User: The target is the Phage-Barnase-EndoU-ColicinE5/D-RelE like nuclease 3 domain-containing protein from Acinetobacter.

Target sequence, possibly a single domain: MTTINNSENLIEKVGGIDRAIALEAMLQKHAVPEGWKISIINGMWHRSSVGFTHSDLRTAISEHDEFKVGDLVVHPKFDNKKIYEIIKIKGDLFTVFYDRNSHSFRSDLRHATPSEIKAGHRLEAERHG

Starting nanobody, numbered sequentially along the chain: EVQLVESGGGLVQPGGSLTLSCAASGFRYILLLMAWYRQAPGKKRELVAGIRLSGSTTYMDSVKGRFTISRDNAKNSVYLQMNSLRAEDTAVYYCARIYAYRGNYSEDNLSWGQGTLVTVSS

The predicted pose of the binder on its target:
């Protein structure tokens, strides 16, 4: 099992979840060997002697939507930039904590990124074009 | 840039008590995950205690029951109450902001203080 710390780091490195999914699909479509190591340079992937594999990326994408107690999360669709800690999960109903217990549905949440954790609040998505 | 300032270290006799404090400056947001580490001369730096945003705590085995980590989010401060101190607790104690998601601690270098020396000696 890949350590949990690596999955969101990898997703942020490749430019976010949408870009991670697009990259995974591209690697799949072109049958890039699963064992090749990939680096991102100037927004483009290259085979390299260091980096991550297609398998690492697939695992990170899968784990992105898996929540556990103790995870730090944000509400991307709300006008609310607070970072919450998950303290209880019952089906799709989550108890989350910022300064008191509150409830969120699974669909309201995503993991806070490493940059968001460092900043202490949700960050706006980077825009292109 | 966030800065962490430790204080409260000093010389204390075995069985004594100290309270270490860690205050964040240059940072306006709630400190999410915080911890105390310590390093004795010639030894590897080790996690002593951690505290989550929710107040949930973890401790290394040798300090359980003697040390208490706490936080004051309004002051962006973290404390370590050390009771029943022993000679083996002698170390430089460091406050750290720790990047951890999915329930595990990570020693990613978010921010470290300069440390505060605790000496337990008769």
């Amino acid at each position: 099992m890949t350590t949990i710390n690596n999955s969101e780091n990898l997703i942020e490195k490749v430019g976010g979840i949408d870009r991670a999914i697009a990259l995974e699909a591209m690697l799949q479509k072109h049958a890039v060997p699963e064992g090749w190591k990939i680096s991102i340079i100037n927004g483009m992937w290259h085979r390299s002697s260091v980096g991550f594999t297609h398998s690492d990326l697939r695992t990170a994408i899968s784990e992105h939507d898996e929540f556990k107690v103790g995870d730090l999360v944000v509400h991307p669709k709300f006008d609310n930039k607070k970072i919450y800690e998950i303290i209880k999960i019952k089906g799709d109903l989550f108890t989350v904590f910022y300064d008191r217990n509150s409830h969120s549905f699974r669909s309201d949440l995503r993991h806070a990124t490493p940059s968001e954790i460092k900043a202490g609040h949700r960050l706006e998505a980077e825009r292109h074009g | 840039e966030v800065q962490l300032v430790e204080s409260g270290g000093g010389l204390v006799q075995p069985g004594g008590s100290l309270t270490l404090s860690c205050a964040a400056s240059g940072f306006r947001y709630i400190l999410l995950l915080m911890a105390w580490y310590r390093q004795a001369p010639g030894k590897k730096r080790e996690l002593v205690a951690g505290i989550r945003l929710s107040g949930s705590t973890t401790y290394m085995d040798s300090v359980k029951g003697r040390f208490t980590i706490s936080r004051d989010n309004a002051k962006n401060s973290v404390y370590l109450q050390m009771n029943s101190l022993r000679a083996e607790d002698t170390a430089v104690y460091y406050c750290a902001r720790i990047y951890a998601y999915r329930g595990n601690y990570s020693e990613d270098n978010l921010s470290w203080g300069q440390g505060t020396l605790v000496t337990v000696s008769s």

Reply: Every structure and outcome here reflects how a prediction model sees the interface, and none is a laboratory measurement.

User: What does L53F do in the binder's CDR2?

Reply: Computed binding goes down sharply. Leucine rests against the target's F97, whereas the phenylalanine variant cannot be placed reliably. Both side chains are hydrophobic, so the ring's size or shape is the likely problem.

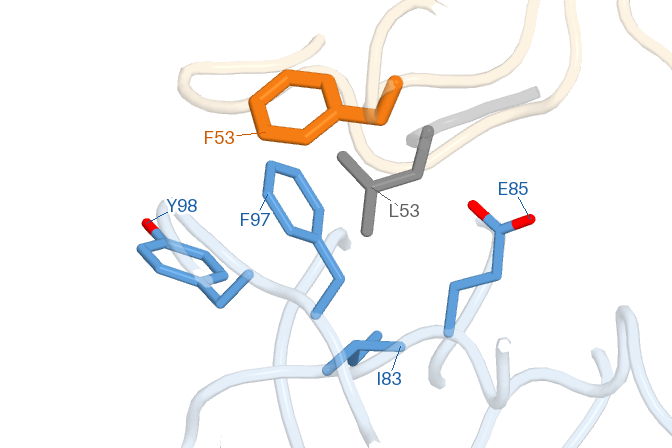
L53F, with the old side chain gray, the new one orange, and target residues I83, E85, F97 and Y98 blue. Throughout, dashed lines are the polar contacts of just the one model drawn; the text counts only contacts that most of the models share.

User: And R52H, next door?

Reply: It comes out far behind in the prediction. Arginine hydrogen-bonds to the backbone of target G70 and lies against E85. Histidine, shorter and mostly uncharged, probably cannot do the same, and no dependable binding mode emerges.

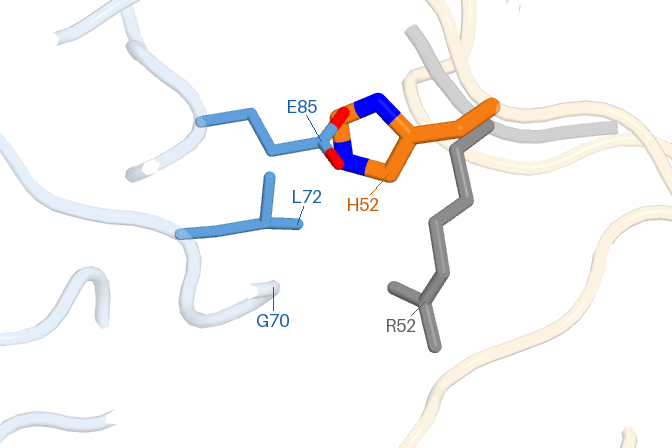
R52H laid onto the earlier pose, beside target G70, L72 and E85.

User: What about L33T in CDR1?

Reply: Computed binding goes up, making this the current lead. Leucine touches target L72, while threonine has no stable partner. Binder R102 gains contact with target K68 and loses hydrogen bonds to H111 and the E63 backbone. These contacts do not clearly explain the gain.

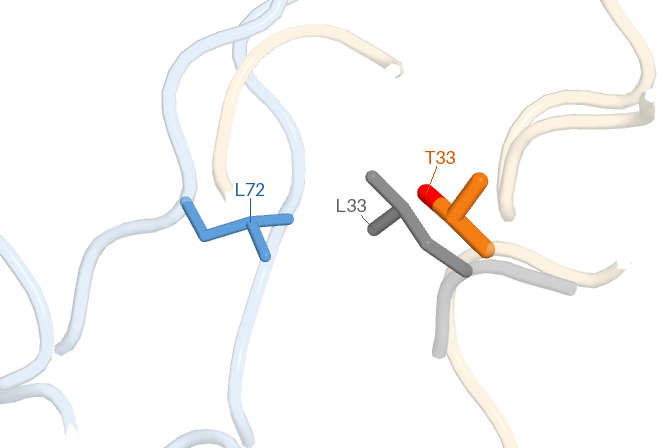
L33T beside target L72.

User: How does A100L in CDR3 fare on that background?

Reply: The variant falls far behind in the prediction. Alanine only grazes target N5, L72 and I117, and with leucine the binder's placement becomes uncertain. There may be too little room for a larger side chain.

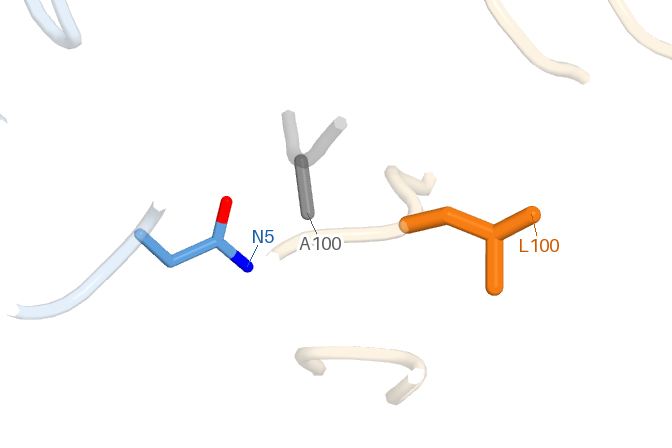
A100L superimposed on the earlier pose, near target N5.

User: What happens with S54L?

Reply: Computed binding drops steeply. Serine hydrogen-bonds to target E85 through both backbone and side chain, and touches F97. Leucine yields no convincing complex, plausibly because it removes the hydroxyl and puts nonpolar bulk beside a carboxylate.

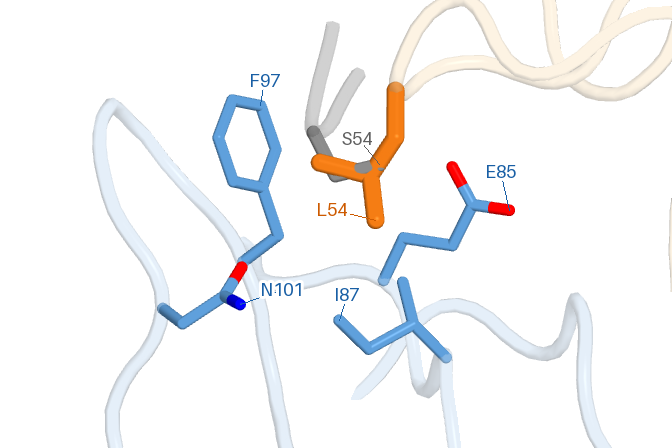
S54L among target E85, I87, F97 and N101.

User: And N104L?

Reply: That comes out behind in the prediction. Asparagine brushes target N5, while leucine reaches I21 as the binder shifts. Binder Y101 gains contacts with target T113 and P114. Binder R102 gains a hydrogen bond to target H111 but leaves K68 and loses a salt bridge with D71, which may outweigh the new packing.

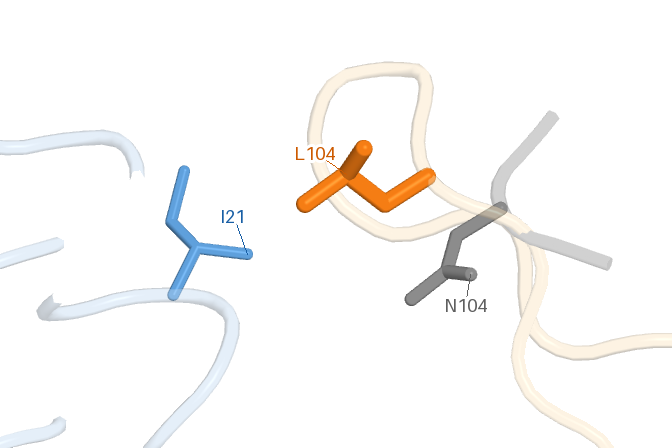
N104L near target I21, with the old binder laid onto the new pose.

User: What does R97Y do?

Reply: Computed binding stays about level, and the current lead keeps arginine. It hydrogen-bonds to the target backbone at I117 and K118, whereas tyrosine retains only the I117 bond. Gains elsewhere may compensate, including a hydrogen bond from the binder's I30 backbone to target Y98.

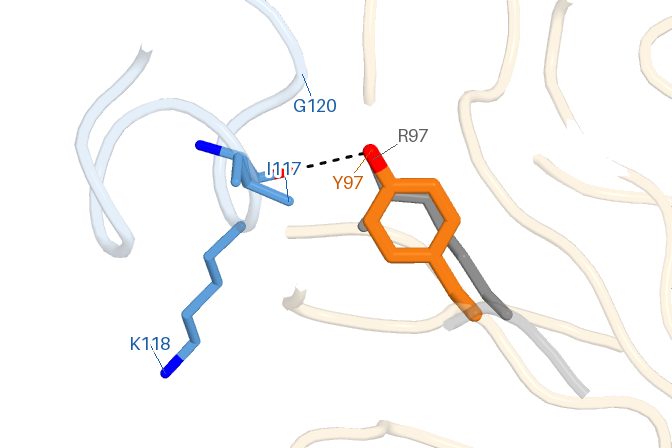
R97Y beside target I117, K118 and G120.

User: Back in CDR2, how does R52L compare?

Reply: It lands far behind in the prediction. In the current lead, arginine lies against target E85 and forms a salt bridge with it. Leucine cannot pair with that charge, which may be why the variant has no reliable placement.

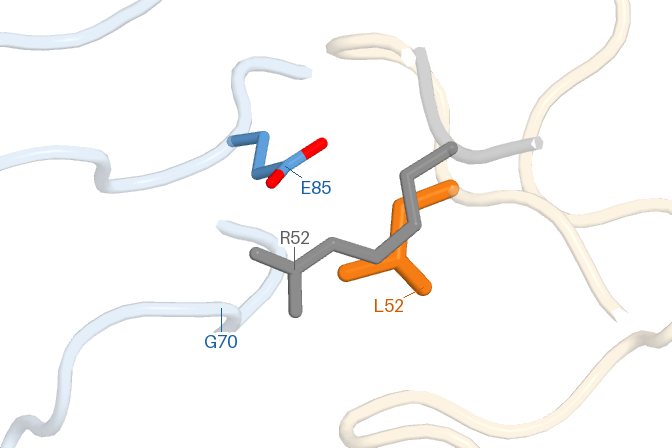
R52L beside target G70 and E85.

User: And R52Y?

Reply: Computed binding again goes down heavily, with no trustworthy arrangement of the two chains. Tyrosine has length and can donate a hydrogen bond, but these apparently cannot replace arginine's flexible, positively charged side chain beside target E85.

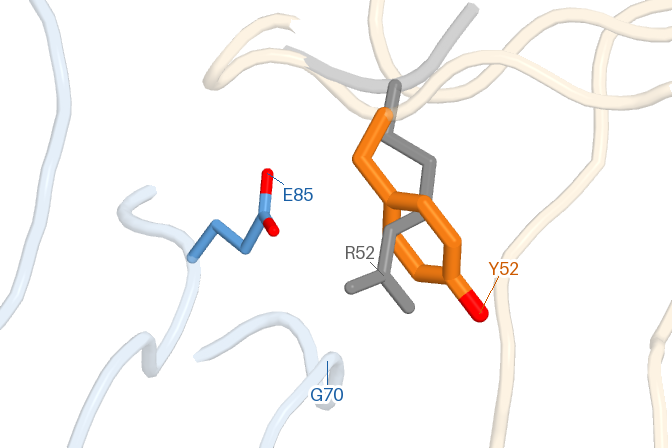
R52Y with target G70 and E85.

User: What about L53V?

Reply: The prediction puts it far behind. Leucine touches target F97 while its backbone hydrogen-bonds to E85, and valine leaves the docking uncertain. Since both a larger ring and a shorter, beta-branched side chain fare poorly, the site seems to favor leucine's particular shape.

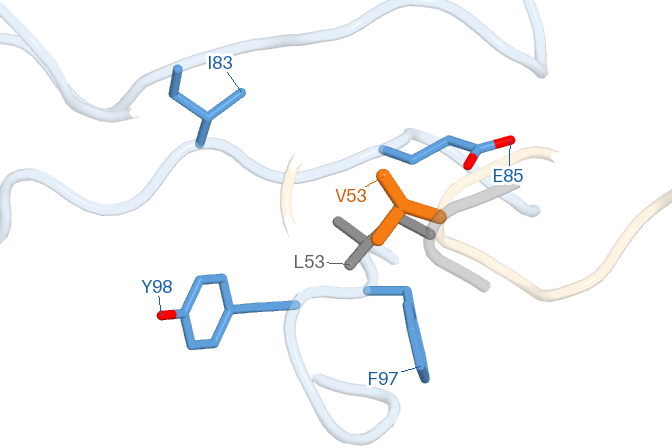
L53V among target I83, E85, F97 and Y98.

User: How does Y29S in CDR1 turn out?

Reply: It comes out ahead in the prediction and joins L33T in the current lead. Tyrosine lies against target G120 and H121. Serine keeps the G120 contact and adds a hydrogen bond to the A119 backbone, suggesting that a short polar group suits this stretch of main chain. Binder L32, R52 and R97 also gain contacts with target L72, G70 and K118, respectively.

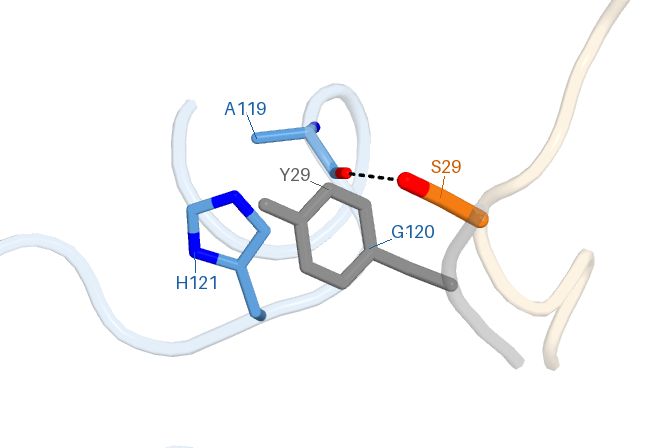
Y29S beside target A119, G120 and H121.

User: What is the effect of R102W?

Reply: Computed binding goes down by a wide margin. Arginine forms a salt bridge with target D71, hydrogen-bonds to the E66 backbone and lies along K68 despite their like charges. Its own backbone bonds to target E8. Tryptophan gives no credible complex, probably because a rigid, neutral ring cannot sustain this network.

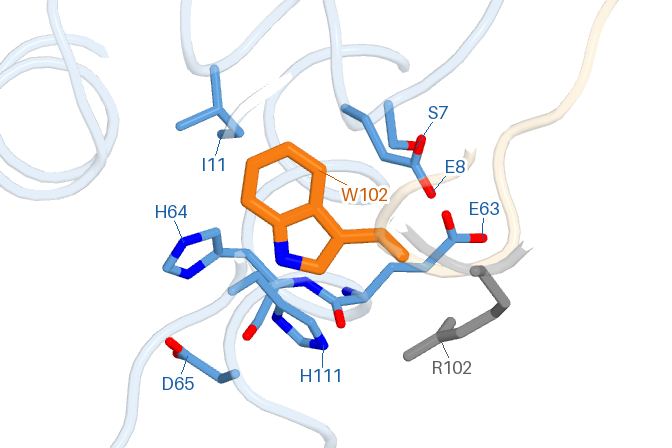
R102W laid onto the earlier pose, with target residues including E8, E63, H64 and H111.

User: And I30A?

Reply: This mutation comes out behind in the prediction. Isoleucine sits against target Y98 and G120, which alanine hardly reaches. Contacts from binder R52 to target G70 and from binder Y101 to target L72 also disappear. The larger hydrophobic side chain may help seat the binder.

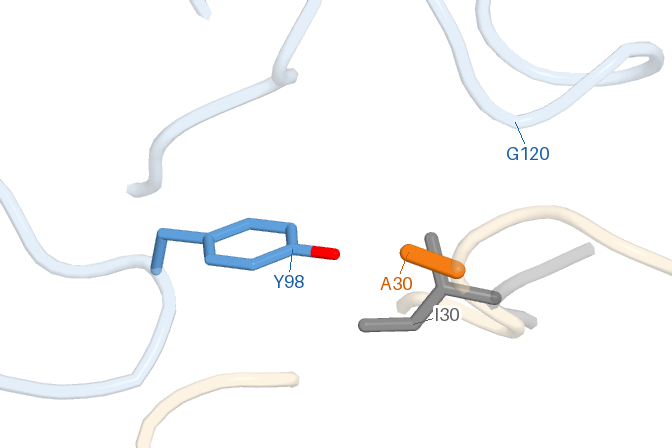
I30A beside target Y98 and G120.

User: What does A100G do?

Reply: Computed binding rises, and the current lead takes on the mutation. Like alanine, glycine only skims target E8, L72 and I117. Binder R52 gains a hydrogen bond to the target's G70 backbone, while binder R97 and Y101 lose packing against target K118 and L72, respectively. Glycine's small size or flexibility may let the loop settle, though its own contacts do not explain the gain.

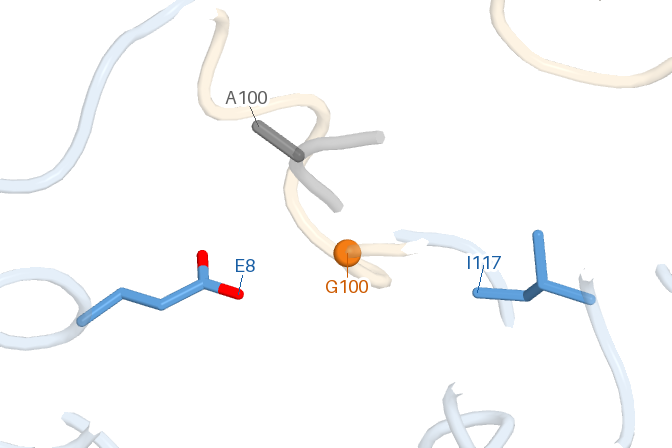
A100G near target E8 and I117.

User: How about R102N?

Reply: It falls behind in the prediction. Asparagine makes only glancing contact with target N5, G70 and D71, giving up arginine's D71 salt bridge, E66 backbone bond and K68 packing. Polarity alone seems insufficient without reach and positive charge.

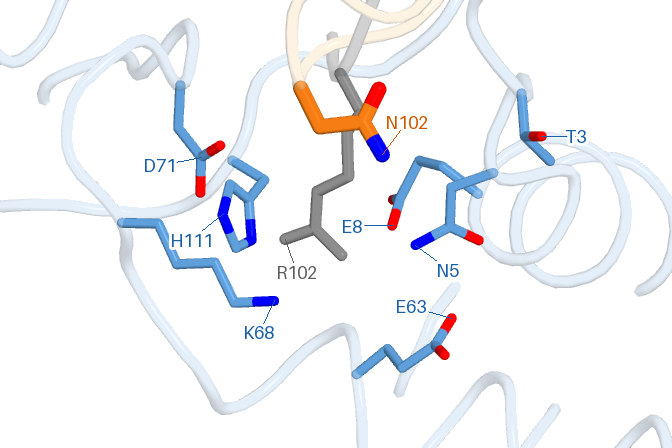
R102N with target residues including N5, K68 and D71.

User: What happens with T33W?

Reply: Computed binding goes down. Threonine lightly touches target L72, and tryptophan, for all its size, merely brushes G70. Binder R102 gains packing against target D71, but binder R52 loses its bond to the target's G70 backbone. Together with L33T, this suggests that less bulk suits the position.

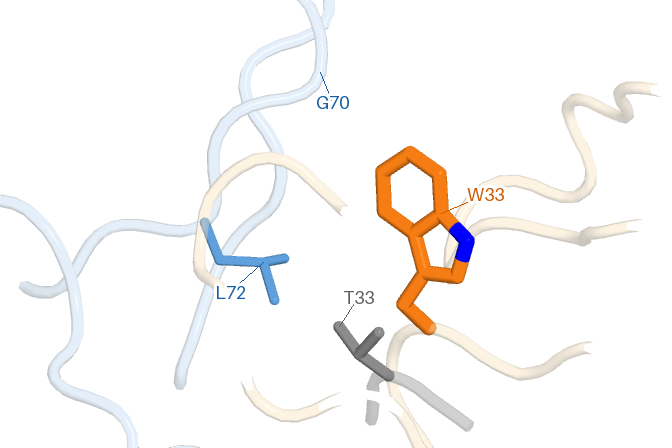
T33W beside target G70 and L72.

User: And G100V?

Reply: It comes out far behind in the prediction. Of glycine's faint contacts with target E8, L72 and I117, valine retains only L72. Binder R52 loses its packing and hydrogen bond with target G70, and the backbone pairing between binder Y101 and target L72 breaks. As with leucine here, added bulk probably keeps the loop from lying close.

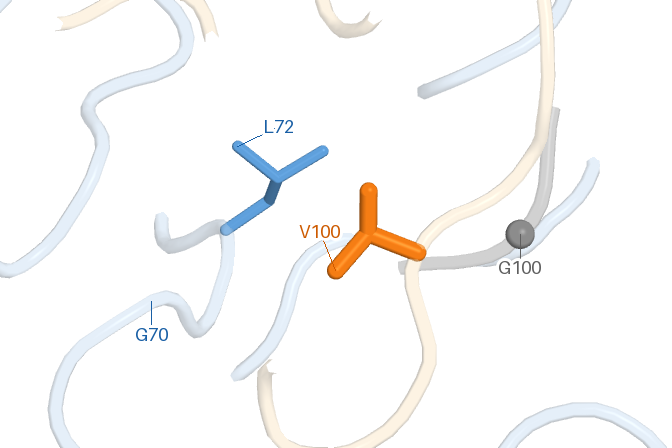
G100V near target G70 and L72, with the old binder superimposed on the new pose.

User: Which design ranks highest overall, and what does this target want from a binder?

Reply: Y29S/L33T/A100G ranks highest, far ahead of the starting nanobody in the prediction, with moderate confidence in its modelled interface.

Its sequence is: EVQLVESGGGLVQPGGSLTLSCAASGFRSILLTMAWYRQAPGKKRELVAGIRLSGSTTYMDSVKGRFTISRDNAKNSVYLQMNSLRAEDTAVYYCARIYGYRGNYSEDNLSWGQGTLVTVSS

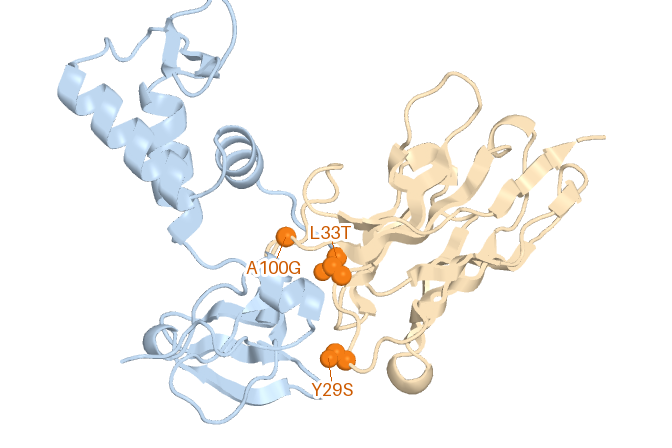
The whole final complex, with the target pale blue, the binder pale orange and Y29S/L33T/A100G marked by orange spheres.

The predictions favor arginines at binder positions 52 and 102, where they reach the target's acidic E85 and D71 and hydrogen-bond to nearby backbone. They also favor leucine at 53 against target F97, a small hydroxyl at 54 for target E85, and isoleucine's hydrophobic bulk at 30 against target Y98.

Along the target's backbone, serine at binder position 29 suits target A119, while arginine and tyrosine serve about equally at 97. Binder F27, L32, Y99 and Y101 supply further packing, though no variant tests them.

Elsewhere on the binder, the predictions favor staying small, with glycine at 100 and threonine at 33. They argue against bulk at either position, leucine at 54 or 104, reshaping L53, and replacing R52 or R102 with neutral side chains.